Mutating a minibinder against a DUF4878 domain-containing protein

This site on the DUF4878 domain-containing protein from Solirubrobacterales mixes aliphatic and aromatic side chains with serines and charged groups, spread over helices, strands and loops. A binder has to cover the nonpolar surface without leaving buried polar groups unpaired. All structures and binding outcomes here are computed, and none is measured.

Target sequence: MTVRTRRLAALLAALSAFAAGCGGESDTDLVRDTVRSYGEASAKKDYQRICDDLVAKELLRSVEAVGLPCELAFKRGLQEVKNPRVEVGEVTVNKSKALVQVRSSAEGQPDSQDTLELTLEGGEWRISSLAKAQPQPPQPAAP

Starting minibinder, 65 residues: MSKKEILRRLYEIFLSMKSYEERKKFIEFIKENPGELSKYLKIGFEDFVKLLRILEFIFFIFPPN

This is the structural model for those sequences.
């Protein structure tokens, strides 16, 4: 019992360290983490992370509709942005939707203040659009 | 030309515009003229919604000078 008990205690301590690093965060914290990750991925030019992990299906469909692979579309859109940074402000969570105030900056470009909309998909918070972007263009005559 | 090729060219035209005012005017032009653009380009309402979502996301988060 003595040697096996000490080895089990060491394994539980290691598992506890991983659990403490991975869980127990509020929805507000998880939403902030997604938006910060977008800023970091943009700075690292990690378009795979943006496309695979950070954008919701509605935004992904919009990106892919322009006839480019998602990573290339974001590369073309962001490659000339130097040292981008995103600062997270107020977060509001309502069920599977979240609104996040952000202040964005980059070298040689003006700062901006915007509100992002995020949605919960498969247990992960992902960016779906600008909250003010409500494109309801006049509908043409039905086909 | 396919709908995807049309949307890709619109996206590339937008990205070739390096100033805030040019990009803003391009977005506004699309928003104000969906019926006429739909007829000329043979793209539908859903295609405009998708295009505007990515254009506005790119434009507003890191706006050009």
């Amino acid at each position: 019992m003595t040697v096996r008990t000490r080895r089990l205690a060491a394994l539980l301590a290691a598992l506890s360290a991983f659990a403490a690093g991975c869980g127990g965060e509020s929805d507000t914290d998880l939403v902030r983490d997604t938006v910060r990750s977008y800023g970091e991925a943009s700075a690292k030019k990690d378009y795979q992370r943006i496309c695979d992990d950070l954008v919701a299906k509605e935004l992904l469909r919009s990106v892919e509709a322009v006839g480019l692979p998602c990573e290339l579309a974001f590369k073309r859109g962001l490659q000339e942005v130097k040292n981008p940074r995103v600062e997270v402000g107020e977060v509001t969570v309502n069920k599977s939707k979240a609104l996040v105030q952000v202040r964005s900056s980059a070298e040689g470009q003006p700062d901006s203040q915007d509100t992002l909309e995020l949605t919960l998909e498969g247990g992960e918070w992902r960016i779906s659009s600008l909250a003010k972007a409500q494109p309801q263009p006049p509908q043409p005559a039905a086909p | 030309m396919s709908k995807k090729e049309i949307l890709r060219r619109l996206y590339e035209i937008f990205l070739s515009m390096k100033s805030y005012e040019e990009r803003k005017k391009f977005i506004e032009f699309i928003k104000e003229n969906p019926g006429e653009l739909s007829k000329y380009l043979k793209i539908g309402f859903e295609d405009f919604v998708k295009l505007l979502r990515i254009l506005e996301f790119i434009f507003f988060i890191f706006p050009p000078n």

The binder meets the target mainly through helices 1 and 4 and its C-terminal loop. Each round mutates the working design, the best binder so far.

Round 1 is Leu52Met+Phe62Glu. Binder Leu52 touches target Pro135, while Phe62, in the terminal loop, sits among target Ser42, Val81, Pro84, Val86 and Ser104. The variant shows a predicted loss in affinity and is dropped. Met52 keeps its contact. Glu62 hydrogen-bonds to target Ser42 but leaves Pro84 and Val86, and a carboxylate probably suits this largely nonpolar pocket poorly.

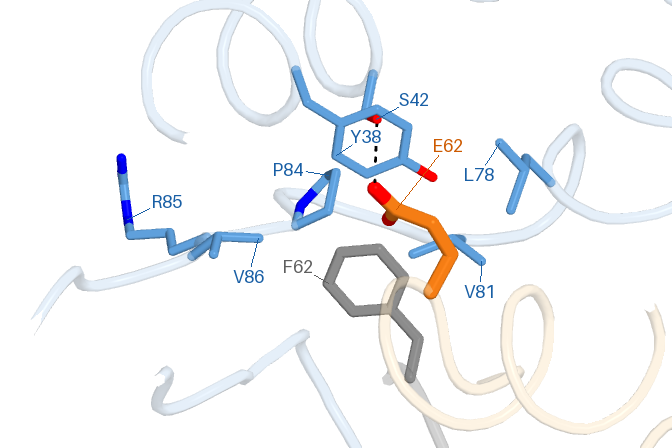
Phe62Glu near target Ser42, Val81 and Pro84, with the old side chain gray, the new one orange and target residues blue. Each close-up shows one of several predicted models, with close polar atoms joined by dashes; the text counts only contacts that most of the models share.

Round 2 is Leu7Val+Arg8Trp, in helix 1. The leucine lies against target Ala65 and Val66, the arginine against Val66 and Leu68. Should these mutations be made, recognition is expected to deteriorate sharply. The valine retains only target Val66, and the tryptophan lies on Leu68, Leu72 and Arg76. Shrinking one side chain while enlarging its neighbor may unsettle the helix's fit.

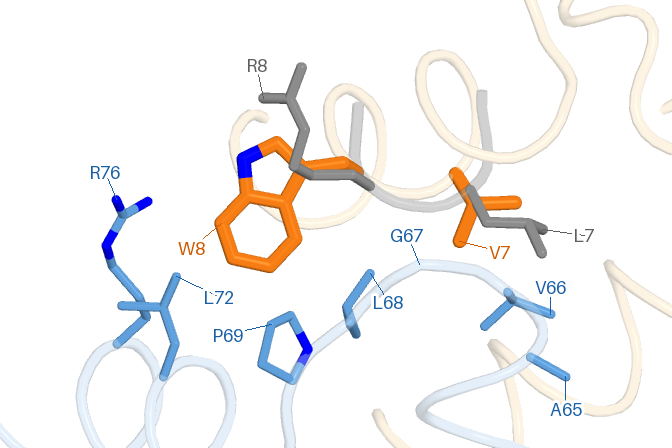
Leu7Val+Arg8Trp beside target Val66, Leu68, Leu72 and Arg76.

Round 3 is Arg8Tyr+Arg53Asn. Binder Arg8 touches target Val66 and Leu68; Arg53, in helix 4, forms a salt bridge with target Glu58, hydrogen-bonds to Ser62 and touches Leu59 and Ser129. The predicted effect on binding is negative. The tyrosine keeps only target Leu68. The asparagine bonds to target Ser62 and the Ser128 backbone, but likely lacks the reach and charge to replace arginine.

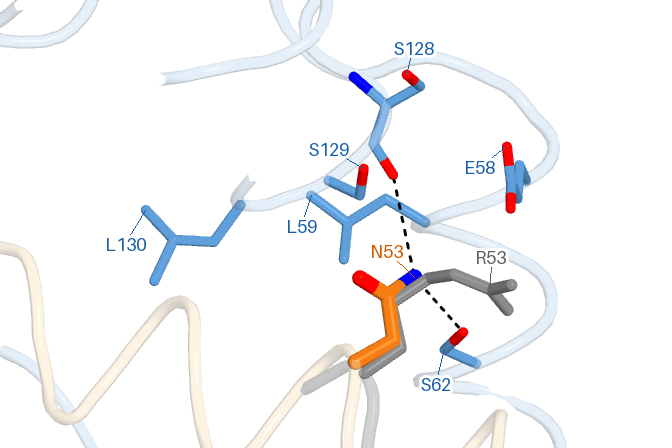
Arg53Asn with target Glu58, Ser62 and Ser128.

Round 4 is Glu12Tyr+Ile43Val. Binder Glu12, in helix 1, pairs with target Arg76, and the loop isoleucine has no lasting target contact. Logged against the working design, the prediction is better, and both mutations carry forward. Tyr12 rests on target Leu68, while the valine stays off the interface. Covering nonpolar surface may be worth more than the salt bridge, though neither mutation is tested alone.

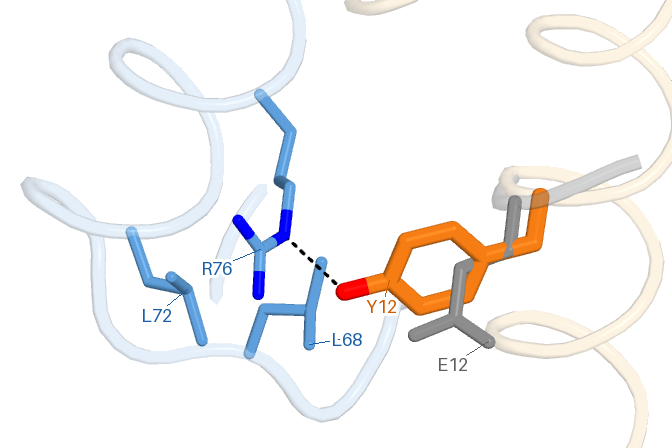
Glu12Tyr with target Leu68, Leu72 and Arg76.

Round 5 is Arg8Ile+Asn65Trp. Binder Arg8 touches target Leu68 and shares a backbone hydrogen bond with Val66; the terminal asparagine bonds to the backbone of target Gly108. The variant shows a large computed loss in affinity. The isoleucine meets target Gly67 instead, and the tryptophan only grazes Gln109. A beta-branched residue in the helix or the lost terminal bond could be responsible.

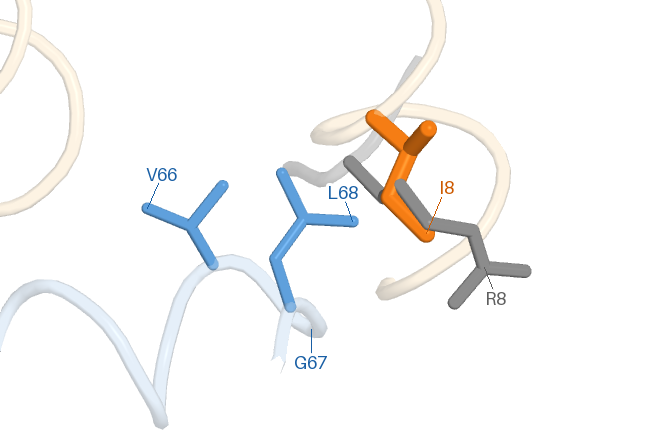
Arg8Ile beside target Val66, Gly67 and Leu68.

Round 6 is Val49Lys+Lys50Leu+Ile58Phe, all in helix 4. The valine brushes target Pro135, the lysine lies on Ser62 and Ala65, and the isoleucine on Phe74 and Gly77. With these mutations, recognition is expected to continue about unaltered, so the working design stands. Lys49 finds no steady partner, Leu50 adds target Arg61 and a backbone hydrogen bond to Ser62, and binder Phe58 adds target Leu78. Losses elsewhere may offset these additions.

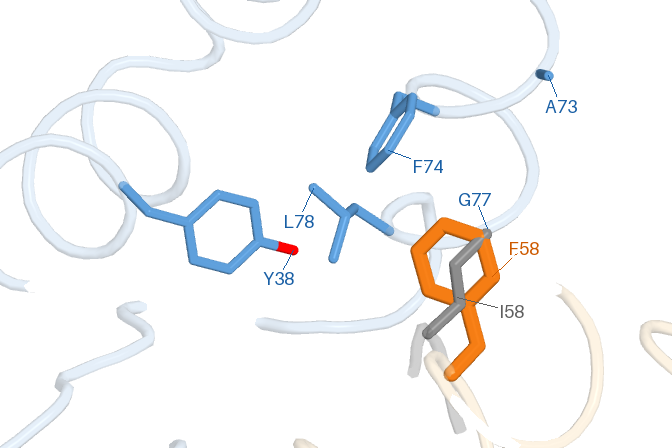
Ile58Phe with target Phe74, Gly77 and Leu78.

Round 7 is Ile54Leu+Ile58Phe. Binder Ile54, in helix 4, touches target Leu59, Ser62 and Val63; binder Ile58 touches target Phe74 and Gly77. The modelled effect on binding is roughly neutral, and neither is kept. The leucine trades target Leu59 for Val66, and the phenylalanine again reaches Leu78. These patches seem to accept more than one hydrophobic shape.

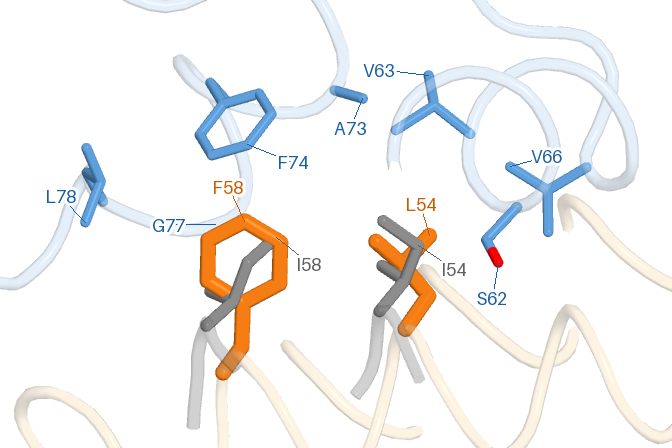
Ile54Leu+Ile58Phe against target Val63, Val66, Phe74 and Leu78.

Round 8 is Phe45Ser+Val49Ser. Binder Phe45, in helix 4, lies along target Pro135 through Pro138, and the valine skims Pro135. Against the working design, the pair is logged as predicted worse. Neither serine holds a target contact. Aromatic rings stack well on prolines, but the cost may instead come from putting small polar residues into the helix.

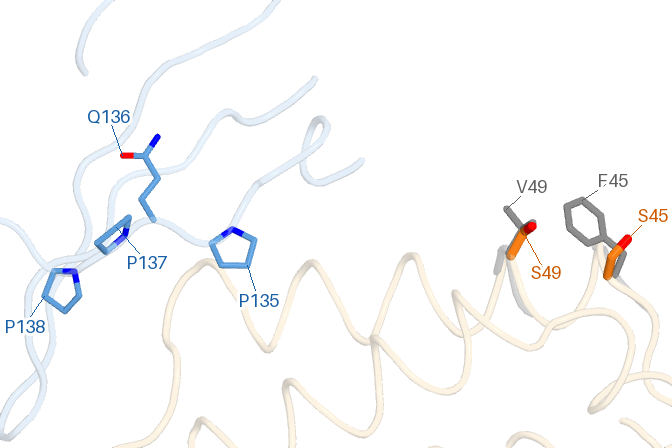
Phe45Ser+Val49Ser beside target Pro135, Gln136, Pro137 and Pro138.

Round 9 is Arg53Met+Ile58Phe. The arginine engages target Glu58, Leu59, Ser62 and Ser129, and the isoleucine Phe74 and Gly77. The result is a predicted loss in affinity. The phenylalanine adds target Leu78 as before, while the methionine only brushes Glu58 and Ser62, bonding to neither. Since Ile58Phe appeared in neutral variants, removing the arginine is the likelier cause.

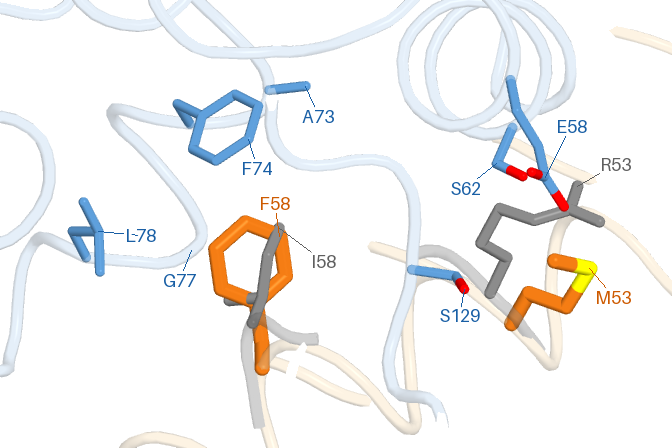
Arg53Met+Ile58Phe with target Glu58, Ser62, Phe74 and Leu78.

Round 10 is Gly44Pro+Phe60Tyr. The loop glycine has no stable target contact, and binder Phe60, in helix 4, lightly meets target Ser112, Asp114 and Leu130. With both made, recognition is predicted to improve, and they join the working design. Tyr60 settles against target Leu130 and Lys132, and its backbone bonds to Ser112. The proline stays off the target but may stiffen its loop, so either mutation could contribute.

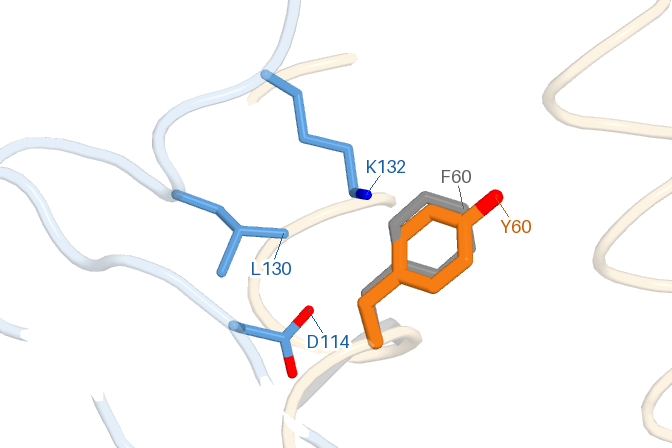
Phe60Tyr with target Asp114, Leu130 and Lys132.

Round 11 is Phe45Val+Ile54Leu. The phenylalanine covers target Pro135 through Pro138, and the isoleucine now touches Val63 and Phe74. The computed effect on binding is about neutral, and the working design stays. The leucine exchanges target Phe74 for Val66, and the valine lets go of the proline-rich stretch. That contact thus looks dispensable, suggesting that round 8 suffered from the serines themselves.

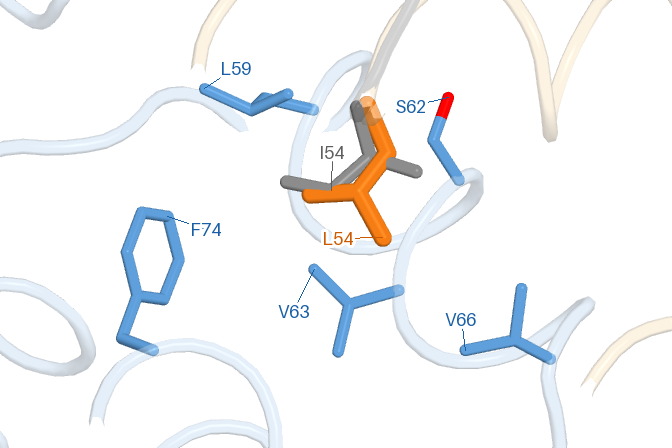
Ile54Leu among target Val63, Val66 and Phe74.

Round 12 is Leu7Ala+Phe62Trp. The leucine rests on target Val66, and the phenylalanine on Val81, Pro84, Val86 and Ser104. The entry against the working design reads predicted far worse. The alanine just grazes target Ala65. The tryptophan adds target Tyr38, Ser42, Leu78 and Ser105, and bonds to the backbones of Arg85 and Ser105. Those gains do not explain the result, which may reflect weaker anchoring of helix 1.

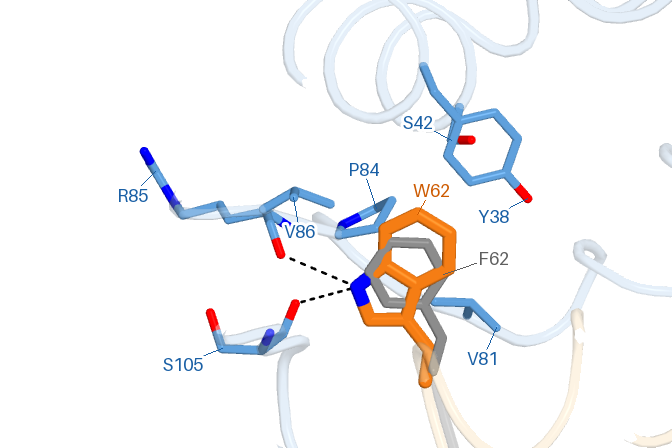
Phe62Trp among target Tyr38, Ser42, Arg85 and Ser105.

Round 13 is Leu15Tyr+Gly35Leu+Lys50Leu. The helix 1 leucine touches target Arg76 and Gly77, the helix 3 glycine skims Pro138, and the lysine lies on Ser62 and Ala65. The variant shows a large predicted loss in affinity. Binder Tyr15 and Leu50 keep the same partners, Leu35 has none, and binder Lys18 loses its salt bridge to target Glu80. The contacts do not account well for so large a drop.

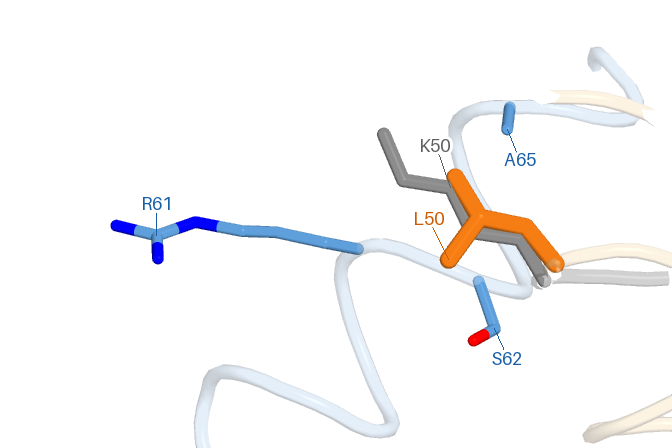
Lys50Leu beside target Arg61, Ser62 and Ala65.

Round 14 is Lys50Leu+Ile54Leu+Phe62Trp. The lysine meets target Ser62 and Ala65, the isoleucine Val63 and Phe74, and the phenylalanine the pocket around Val81 and Val86. Should all three be made, recognition is expected to improve, and they carry forward. Leu50 adds target Arg61 and a backbone bond to Ser62; binder Leu54 sits on target Val63 and Val66. The tryptophan again fills the pocket and bonds to the backbones of target Arg85 and Ser105. Both leucines appeared in neutral variants, so the indole plausibly drives the gain, here with binder Leu7 intact, but nothing isolates it.

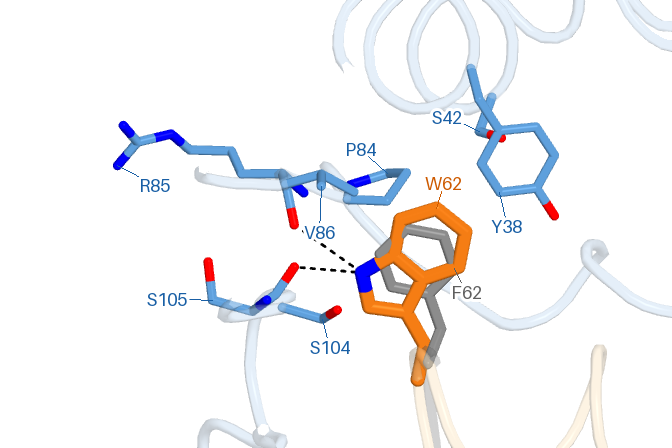
Phe62Trp among target Tyr38, Pro84, Arg85, Val86 and Ser105.

Round 15 is Val49Lys+Ile58Phe. The valine has no steady partner, and the isoleucine already touches target Phe74, Gly77 and Leu78. The predicted effect on binding is essentially neutral, and neither is kept. The lysine stays unengaged and the ring covers the same residues, apparently leaving extra bulk little to add.

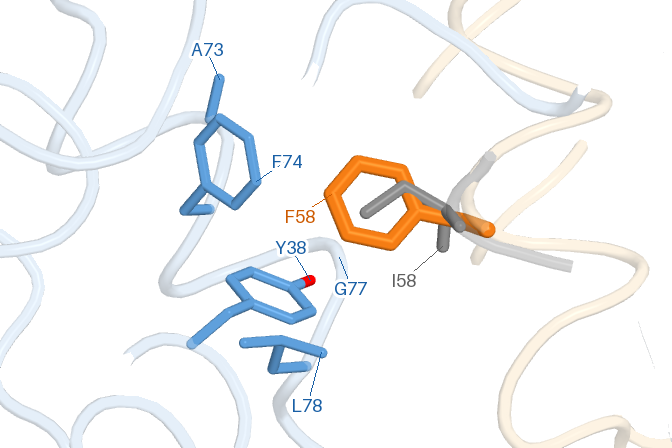
Ile58Phe against target Tyr38, Phe74, Gly77 and Leu78.

Round 16 is Tyr20Phe+Arg53Gln+Leu55Met. Binder Tyr20, in helix 2, and Leu55, in helix 4, lack lasting target contacts; Arg53 lies along target Leu59, Ser62 and Ser129 and bonds to Ser62. Logged against the working design, the prediction is worse. The glutamine keeps only the hydrogen bond, and the other new residues remain off the target. The salt bridge to target Glu58 is already absent, so arginine's packing may matter in itself, though effects within the binder cannot be excluded.

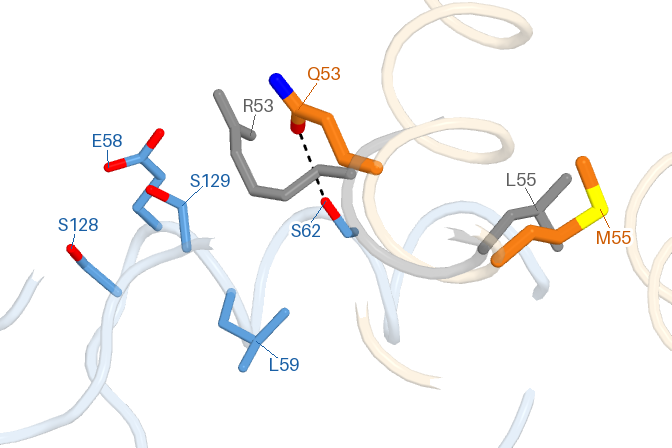
Arg53Gln+Leu55Met with target Leu59, Ser62 and Ser129.

The best design comes from round 14 and carries Glu12Tyr+Ile43Val+Gly44Pro+Lys50Leu+Ile54Leu+Phe60Tyr+Phe62Trp. It is predicted to bind far better than the start, with a confidently modelled interface.

Final sequence: MSKKEILRRLYYIFLSMKSYEERKKFIEFIKENPGELSKYLKVPFEDFVLLLRLLEFIFYIWPPN

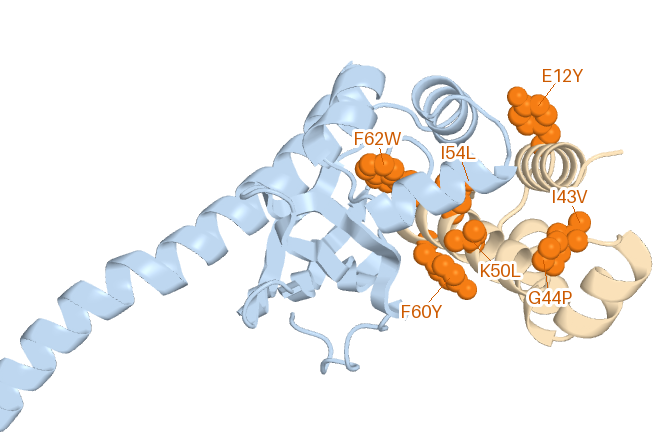
The whole final complex, with the target pale blue, the binder pale orange and side chains that differ from the start as orange spheres.

The predictions favor a large aromatic at binder position 62, with tryptophan in the best design both filling the pocket and bonding to the target backbone. Along helix 4 they favor Arg53 beside a hydrophobic face: Leu50, leucine or isoleucine at 54, isoleucine or phenylalanine at 58, and Tyr60. Binder Phe57, Ile61 and Tyr11 also carry the interface, though they are never varied. On helix 1, the favored set is Leu7, Arg8, Tyr12 and Leu15, covering the target from Ala65 and Leu68 across to Arg76. The changes to avoid, each seen only alongside other mutations, are glutamate at binder position 62, a smaller residue at 7, replacement of Arg8 or Arg53, serines at both 45 and 49, and added bulk at both 15 and 35.